Scientist: A phenylalanine on one of the target's strands faces the binder, with a proline-bearing loop nearby. The target is acetolactate synthase from Pontibaca methylaminivorans, possibly just one domain of it.

Target: MASGPYAVPSGQPVELHEVLTDDAPGELWLRFRFIAPEMGAADAEDSAADTAFLCKEVALPYMAAYGLDPARIVISFSEIETPFGEPASGIAQLFESFLPQSSDCIWEGL

Starting minibinder: MKIIKEKNIIRIFYDAKNYYVSFVIKLFPNSPSDKPYVALWIIEKSSGKRLAHDGYLTKKEIKEFIKKTIEEVN

A model of the two together, with the target as the first chain:
């Protein structure tokens, strides 16, 4: 499992905290959970571009390395570490969902 | 507040003064967990900035989460 700082387009610091294999939807969702302490100050467009970058540069290689074939990749940022799935009032969080296709990540808005 | 109910999905839309708020609550009947899936999106109208969260919450936790979110954006 990869860990450490990543050079995302916005330049904000992000660190991969956890990778989860989530089969609760009835299909495999692979969740890459990042800590992004400066996300509250980041521009909305910058964070979206950062997640797309991380899907392509972190999630796709991870899938290939471990032989995983998820139906969805979810990239999430939280400004501080929180347990997965628990609402955290006052803590900035975001997620973006992608369809993995060969060498690309297709963004699913909404 | 607009609520759209389908077989296994509830969608809630709330148009506050400064924010658009959207919830999706989805039940996965073949899941090993009995907690529904919940997703929230909050869009600040002036900037377009989006915050989002998802997870699996009990029915009681979902009600509290929706109530608290609506209070915070008003």
């Amino acid at each position: 499992m990869a860990s450490g700082p990543y050079a995302v387009p916005s330049g904000q610091p992000v660190e991969l905290h956890e990778v989860l294999t989530d089969d609760a939807p009835g299909e495999l969702w692979l969740r890459f959970r990042f800590i992004a302490p400066e996300m509250g100050a980041a521009d909305a467009e910058d964070s979206a571009a950062d997640t797309a970058f991380l899907c392509k540069e972190v999630a796709l290689p991870y899938m290939a390395a471990y032989g995983l074939d998820p139906a969805r990749i979810v990239i999430s940022f939280s400004e501080i570490e929180t347990p997965f799935g628990e609402p955290a009032s006052g803590i900035a969080q975001l997620f973006e969902s992608f369809l993995p296709q060969s060498s690309d990540c297709i963004w699913e808005g909404l | 507040m607009k609520i759209i109910k389908e077989k296994n999905i509830i969608r809630i839309f709330y148009d506050a003064k400064n924010y658009y708020v959207s919830f999706v609550i989805k039940l996965f009947p073949n899941s090993p967990s009995d907690k529904p899936y919940v997703a929230l999106w909050i869009i600040e109208k002036s900037s377009g900035k989006r915050l989002a969260h998802d997870g699996y919450l009990t029915k009681k936790e979902i009600k509290e989460f929706i109530k608290k979110t609506i209070e915070e954006v008003n």

How do they meet?

Colleague: The binder's fifth strand pairs with target Gln93 and Leu94, and several binder side chains surround that phenylalanine, Phe95. All structures and binding changes here are computed, not measured.

Scientist: Evaluate the effect of Phe28Asp + Lys68Asp on affinity.

Colleague: Predicted affinity falls sharply. Binder loop residue Phe28 rested on target Pro25, and helix residue Lys68 on target Ser89. Short, charged aspartates probably replace those contacts poorly, though the mutant has no reliable pose to inspect.

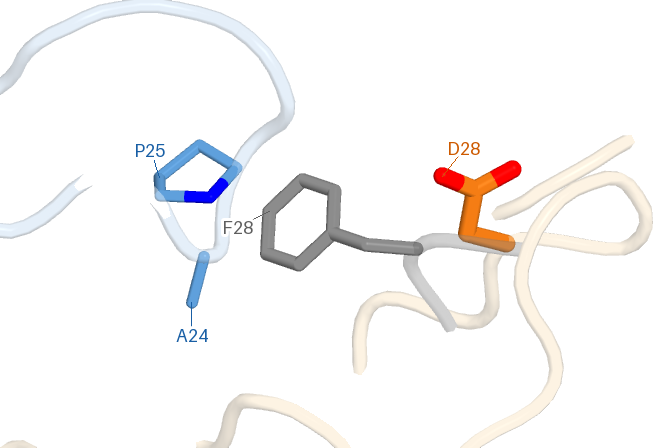
Phe28Asp, overlaid on the earlier pose near target Ala24 and Pro25, with the old side chain gray, the new orange and target residues blue. The close-ups each come from a single predicted structure, whose polar contacts are dashed; the description keeps to bonds found in a majority of the models.

Scientist: True or false: Asn30Gln + Arg50Leu + Glu72His would cost some binding.

Colleague: True, a large predicted loss. Binder Asn30 and Arg50 only grazed the target, while Glu72 hydrogen-bonded to target Ser89. That bond may matter, but the mutant's placement is too uncertain to say.

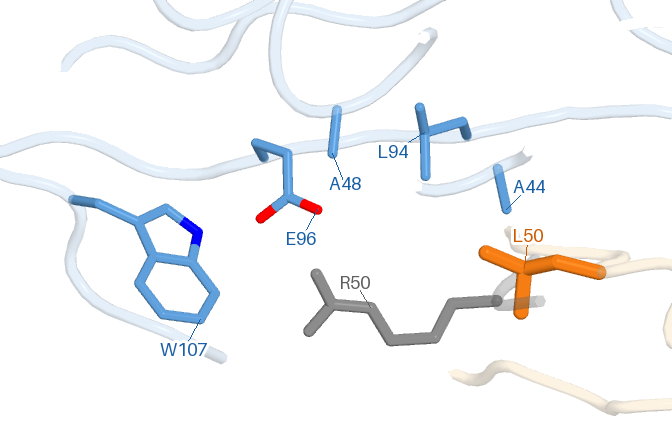
Arg50Leu near target Ala44, Leu94 and Glu96.

Scientist: Weaker or stronger with Asn30Met + Ala52Val?

Colleague: Much weaker in the prediction, with no dependable arrangement. Binder Ala52 made the backbone bonds to target Gln93 and Leu94 and touched Phe95. Branched valine may crowd that junction, though the loop substitution could contribute.

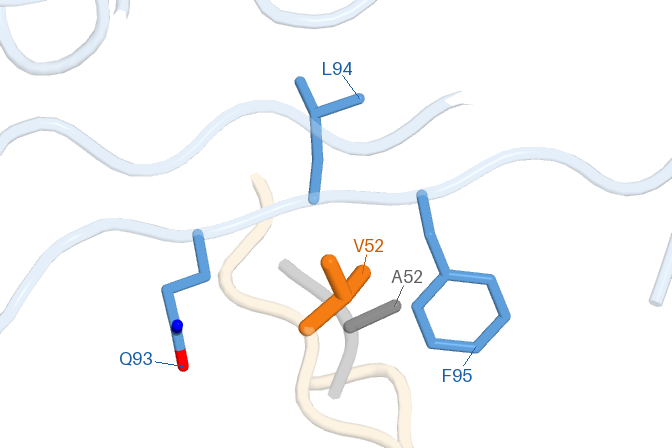
Ala52Val beside target Gln93, Leu94 and Phe95.

Scientist: Tighter or looser after Phe28Ile + Asn30Asp?

Colleague: Far looser, as modelled, and the binder finds no clear seat. Isoleucine stays hydrophobic but lacks the flat ring that lay against target Pro25, while aspartate adds charge near target Gly26. Either could be responsible.

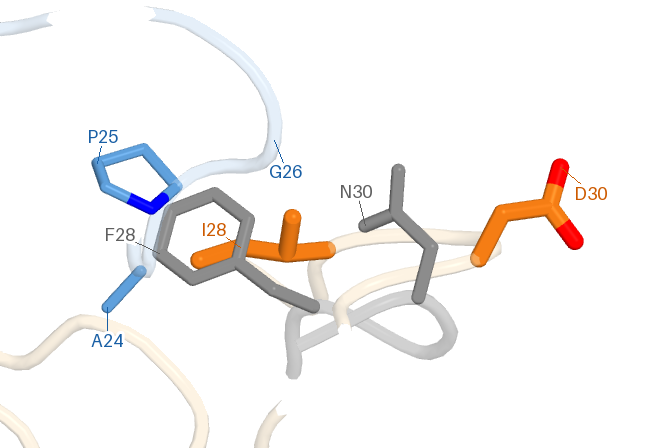
Phe28Ile + Asn30Asp near target Ala24, Pro25 and Gly26.

Scientist: What does Lys49Asn + Ala52Thr + Tyr56His do to affinity?

Colleague: Computed affinity drops steeply. Binder Lys49 bonded to the backbone of target Gly40 and Ala42, while Tyr56 bonded to target Asp22 and touched Ala24 and Phe84. Shorter replacements may not reach, and threonine adds branching at the strand junction. No trustworthy pose emerges.

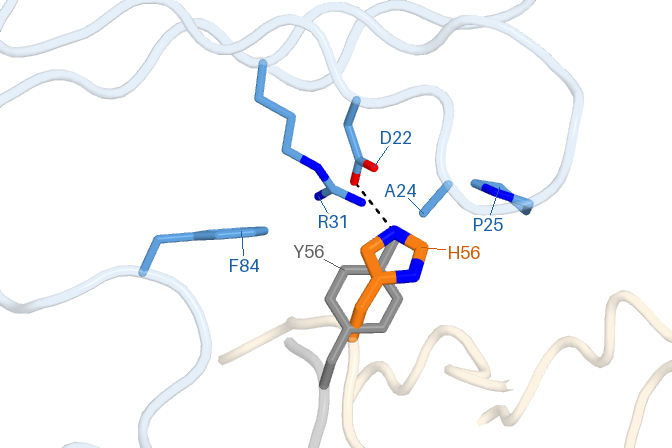
Tyr56His among target Asp22, Ala24 and Phe84.

Scientist: True or false: His53Arg + Lys68Leu would sacrifice binding.

Colleague: True, and heavily, by prediction. Binder His53 lay against target Gly85 and Pro87, hydrogen-bonding to Gln93 and the Glu86 backbone. Flexible arginine may fit there less well than a ring, but the pose is unresolved and the helix contact with target Ser89 is also in play.

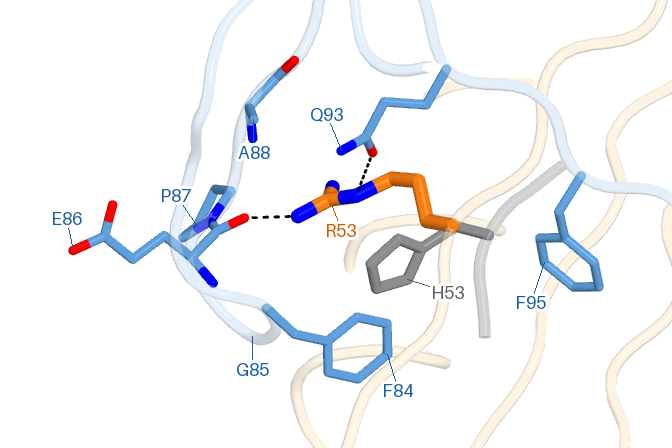
His53Arg by target Gly85, Glu86, Pro87 and Gln93.

Scientist: Is the binder weaker or stronger with Tyr37Met + Trp41Ile + Arg50Val?

Colleague: Predicted to be far weaker, without a settled position. On the binder's fourth strand, Tyr37 met target Trp29, and Trp41 covered target Phe95 and Leu110. Losing both rings plausibly strips away much hydrophobic contact; Arg50 was marginal.

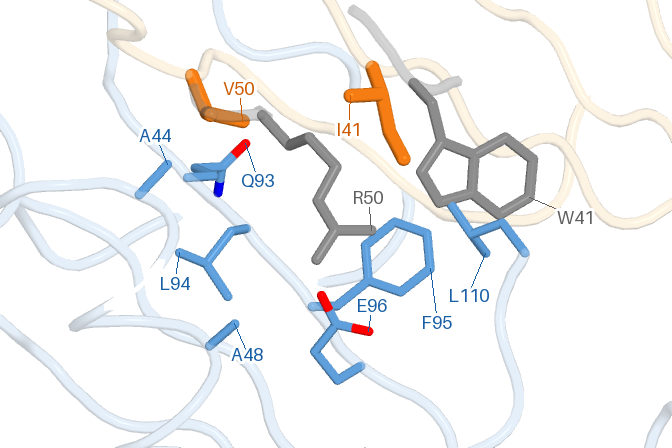
Arg50Val + Trp41Ile near target Phe95, Glu96 and Leu110.

Scientist: Tighter or looser with Ala52Thr + Asp54Ile?

Colleague: Much looser in the model, which cannot place it reliably. Binder Asp54 formed a salt bridge with target Arg31 and touched Phe95. Isoleucine cannot pair with that charge, and threonine may crowd the paired strands.

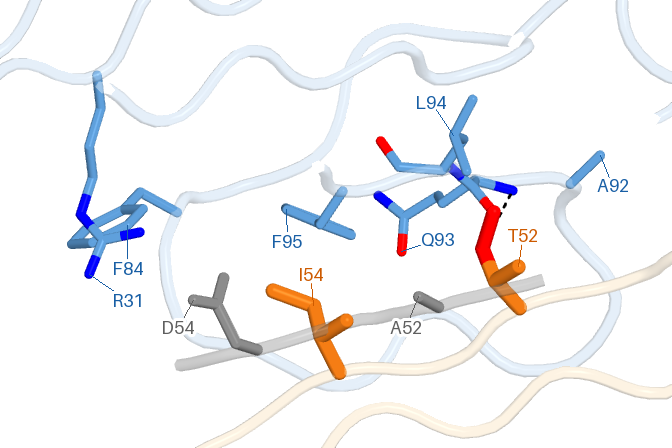
Ala52Thr + Asp54Ile near target Arg31, Gln93 and Phe95.

Scientist: Evaluate Ser22Val + Pro32Lys for affinity.

Colleague: Predicted affinity increases, making this the incumbent. Neither binder position had a lasting target contact, and Val22 still has none. Lys32, in a loop, now forms a salt bridge with target Asp23 and a backbone bond with Ala24. Replacing proline frees a backbone NH, which may help, though valine could act indirectly.

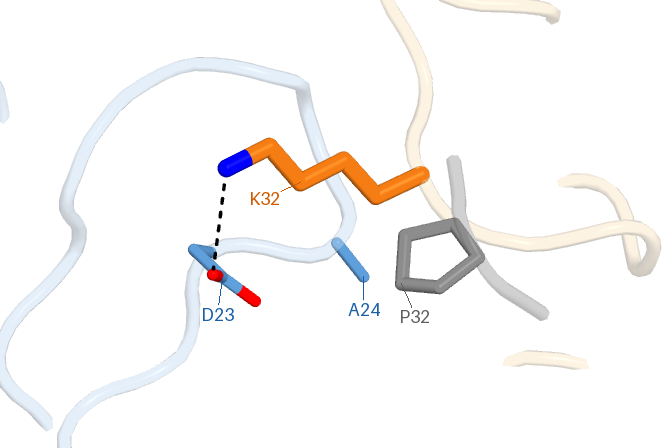
Pro32Lys beside target Asp23 and Ala24.

Scientist: True or false: Arg50Lys + His53Trp would cost the incumbent binding.

Colleague: False; it gains predicted binding, and both substitutions are kept. In the incumbent, binder Arg50 pairs with target Glu96, and lysine preserves that salt bridge. Trp53 gives up histidine's hydrogen bonds but spreads across target Gly85, Glu86 and Pro87, suggesting that this loop rewards a broad ring. Binder Lys49 also picks up target Asp43.

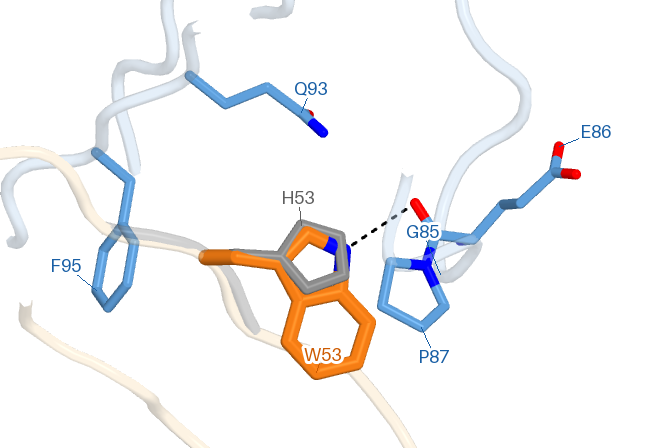
His53Trp against target Gly85, Glu86 and Pro87.

Scientist: Weaker or stronger with Lys50His + Asp54Thr?

Colleague: Much weaker, computationally, with no convincing pose. Both binder residues made salt bridges, to target Glu96 and Arg31 respectively. Mostly neutral histidine and uncharged threonine are unlikely to sustain them.

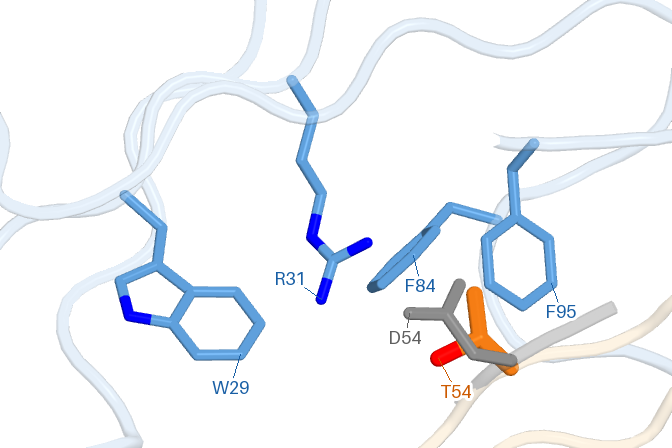
Asp54Thr near target Arg31 and Phe95.

Scientist: Tighter or looser after Ser31Ala + Lys32Thr + Ala52Gly?

Colleague: Tighter, as predicted, so this becomes the incumbent. Binder Ala31 loses serine's bond to the target Ala24 backbone. Thr32 trades the salt bridge for a bond to target Asp23's backbone, keeping the backbone link with Ala24. Gly52 retains the strand pairing but sheds contact with target Leu94 and Phe95. Binder Leu51 shifts from target Ala92 to Gln93, and Tyr56 gains target Pro25. The fit may be subtly better, but no single substitution can take credit.

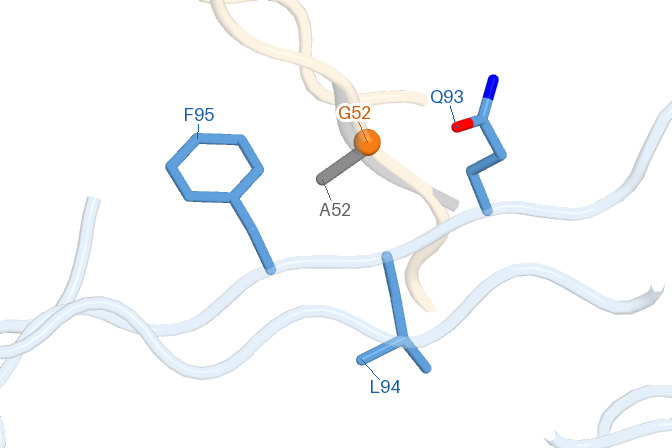
Ala52Gly beside target Gln93, Leu94 and Phe95.

Scientist: How does Phe28Ile + Asp54Phe affect affinity?

Colleague: Expected affinity plunges, and the docking becomes uncertain. Binder Phe28 was touching both target Pro25 and Trp29. That ring goes, while a bulky, uncharged one replaces the partner of target Arg31; both changes could hurt.

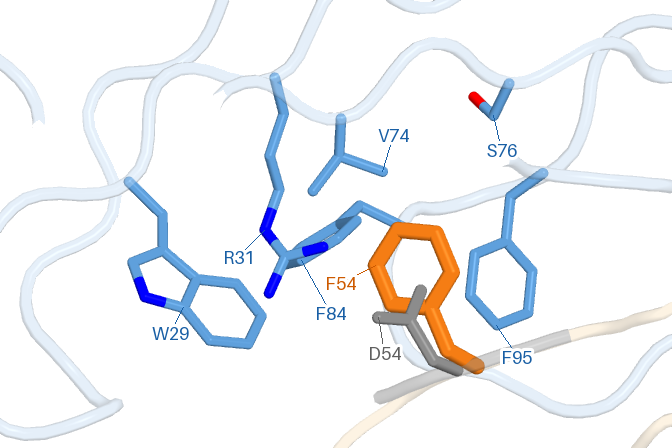
Asp54Phe among target Trp29, Arg31 and Phe95.

Scientist: True or false: Phe28Asp + Ala31Asp + Lys49Ile would give up binding.

Colleague: True, the modelled loss is large. Neither aspartate holds a target contact, and binder Thr32 loses both its bonds, perhaps because an acidic loop sits badly near target Asp22 and Asp23. Ile49 touches target Ala44 but loses lysine's bonds to the Gly40 and Ala42 backbone.

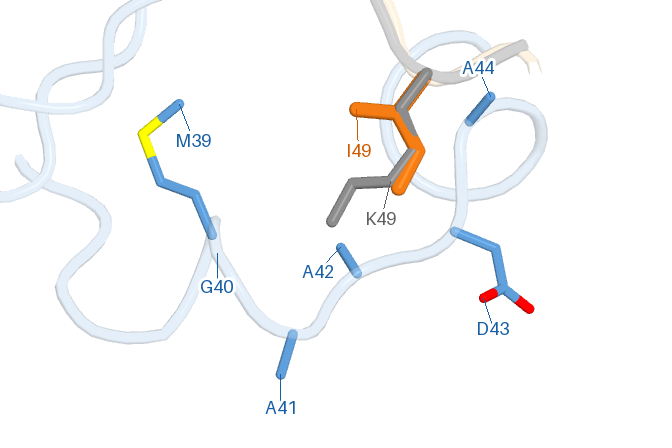
Lys49Ile near target Gly40, Ala42 and Ala44.

Scientist: Weaker or stronger with Leu40Val + Asp54Leu?

Colleague: Far weaker, the model suggests. Binder position 40 only brushes target Phe95 either way. Leu54 still touches Phe95 but loses the Arg31 salt bridge, the likelier cause. Binder Tyr56 and Leu57 also let go of target Phe84 and Pro87, respectively.

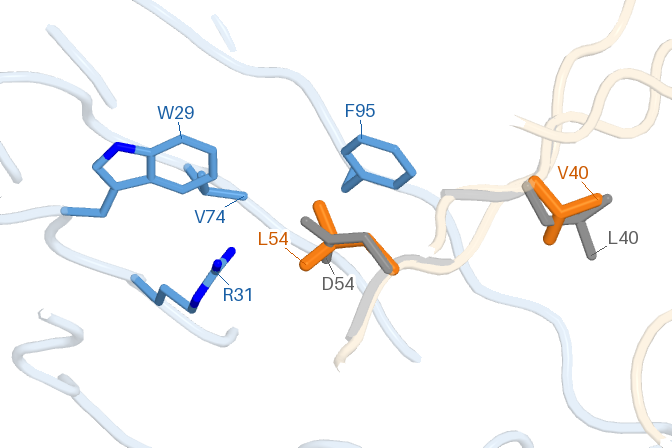
Asp54Leu + Leu40Val near target Arg31 and Phe95.

Scientist: Tighter or looser after Phe28Tyr + Lys49Val + Gly52Ala?

Colleague: Looser in the prediction. Binder Tyr28 keeps phenylalanine's contacts, and Ala52 regains target Leu94 and Phe95. But Val49 cannot bond to the target's Gly40 and Ala42 backbone, and the links from binder Lys50 to target Glu96 and binder Thr32 to target Asp23 disappear. Those polar losses may outweigh the added packing.

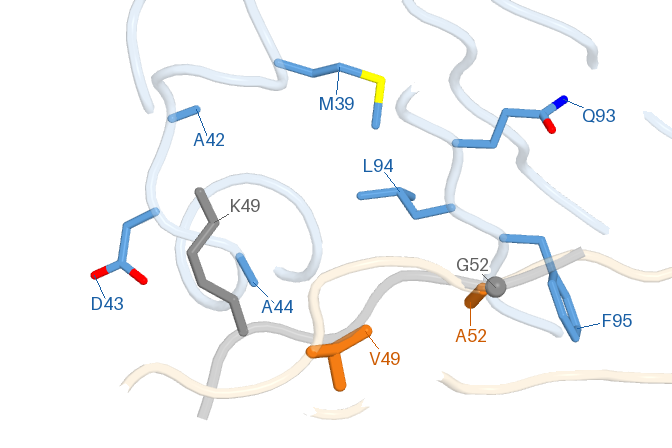
Gly52Ala + Lys49Val near target Ala42, Ala44, Leu94 and Phe95.

Scientist: Evaluate the effect of Ser33Thr + Gly52Ala.

Colleague: No discernible change in predicted affinity, so the incumbent stays. Binder position 33 skims target Ala24 either way. Ala52 restores contact with target Leu94 and Phe95, while binder Leu51 returns to target Ala92. Alanine and glycine both seem acceptable, so glycine probably does not explain the earlier gain alone.

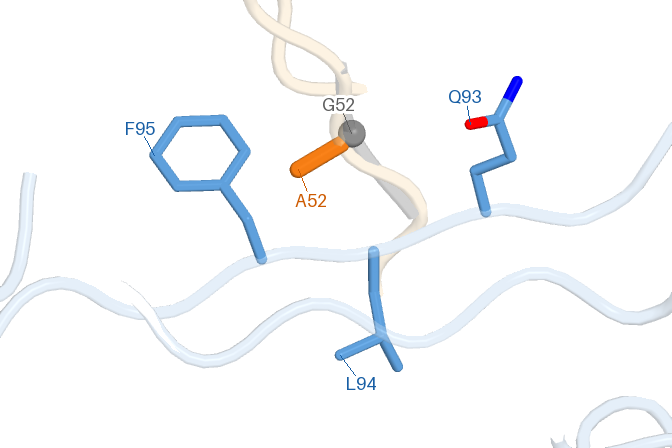
Gly52Ala alongside target Gln93, Leu94 and Phe95.

Scientist: True or false: Tyr37His + Trp53Gln would cost binding.

Colleague: True, predicted binding declines. Binder His37 still meets target Trp29. Gln53 bonds to the target Ala88 backbone but abandons tryptophan's coverage of Gly85, Glu86 and Pro87, probably a poor exchange.

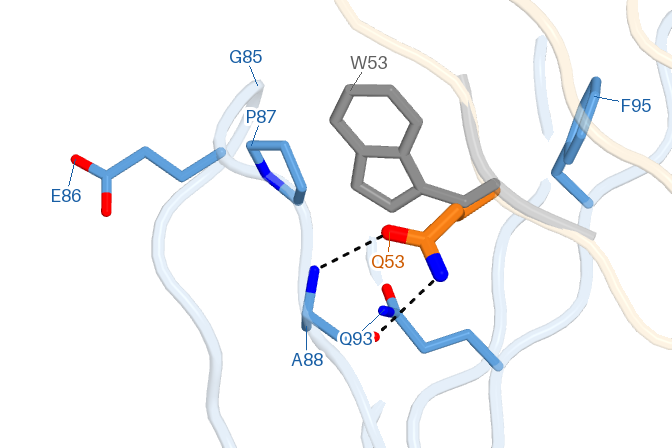
Trp53Gln near target Gly85, Pro87 and Ala88.

Scientist: Which design comes out best overall?

Colleague: The incumbent, carrying Ser22Val + Ser31Ala + Pro32Thr + Arg50Lys + Ala52Gly + His53Trp. It is predicted to bind far better than the start, with a confidently modelled interface.

Final sequence: MKIIKEKNIIRIFYDAKNYYVVFVIKLFPNATSDKPYVALWIIEKSSGKKLGWDGYLTKKEIKEFIKKTIEEVN

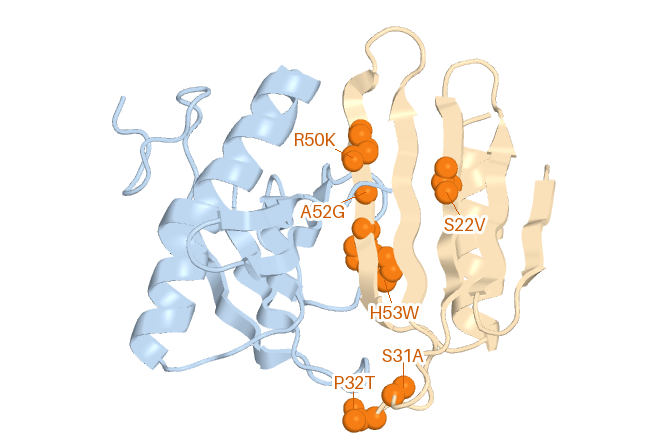
The final complex, with the target pale blue, the binder pale orange and side chains differing from the start as orange spheres.

Scientist: So what does this target want from a binder?

Colleague: The predictions favor a strand paired with target Gln93 and Leu94, with glycine or alanine at binder position 52. Around it, they favor Trp53 over the target's Pro87 loop, Asp54 opposite target Arg31, a positive charge at 50 for target Glu96, and Lys49 reaching the target's Gly40 and Ala42 backbone. Binder aromatics at 28, 37, 41 and 56 cover target Pro25, Trp29, Phe95 and Phe84, while a non-proline residue at 32 bonds to the target's Ala24 backbone.

They disfavor branching at binder position 52, uncharged replacements at 54, acids in the loop facing target Asp23, and trading the interface rings for non-aromatic side chains. Every mutant combines substitutions, so each of these preferences remains an inference.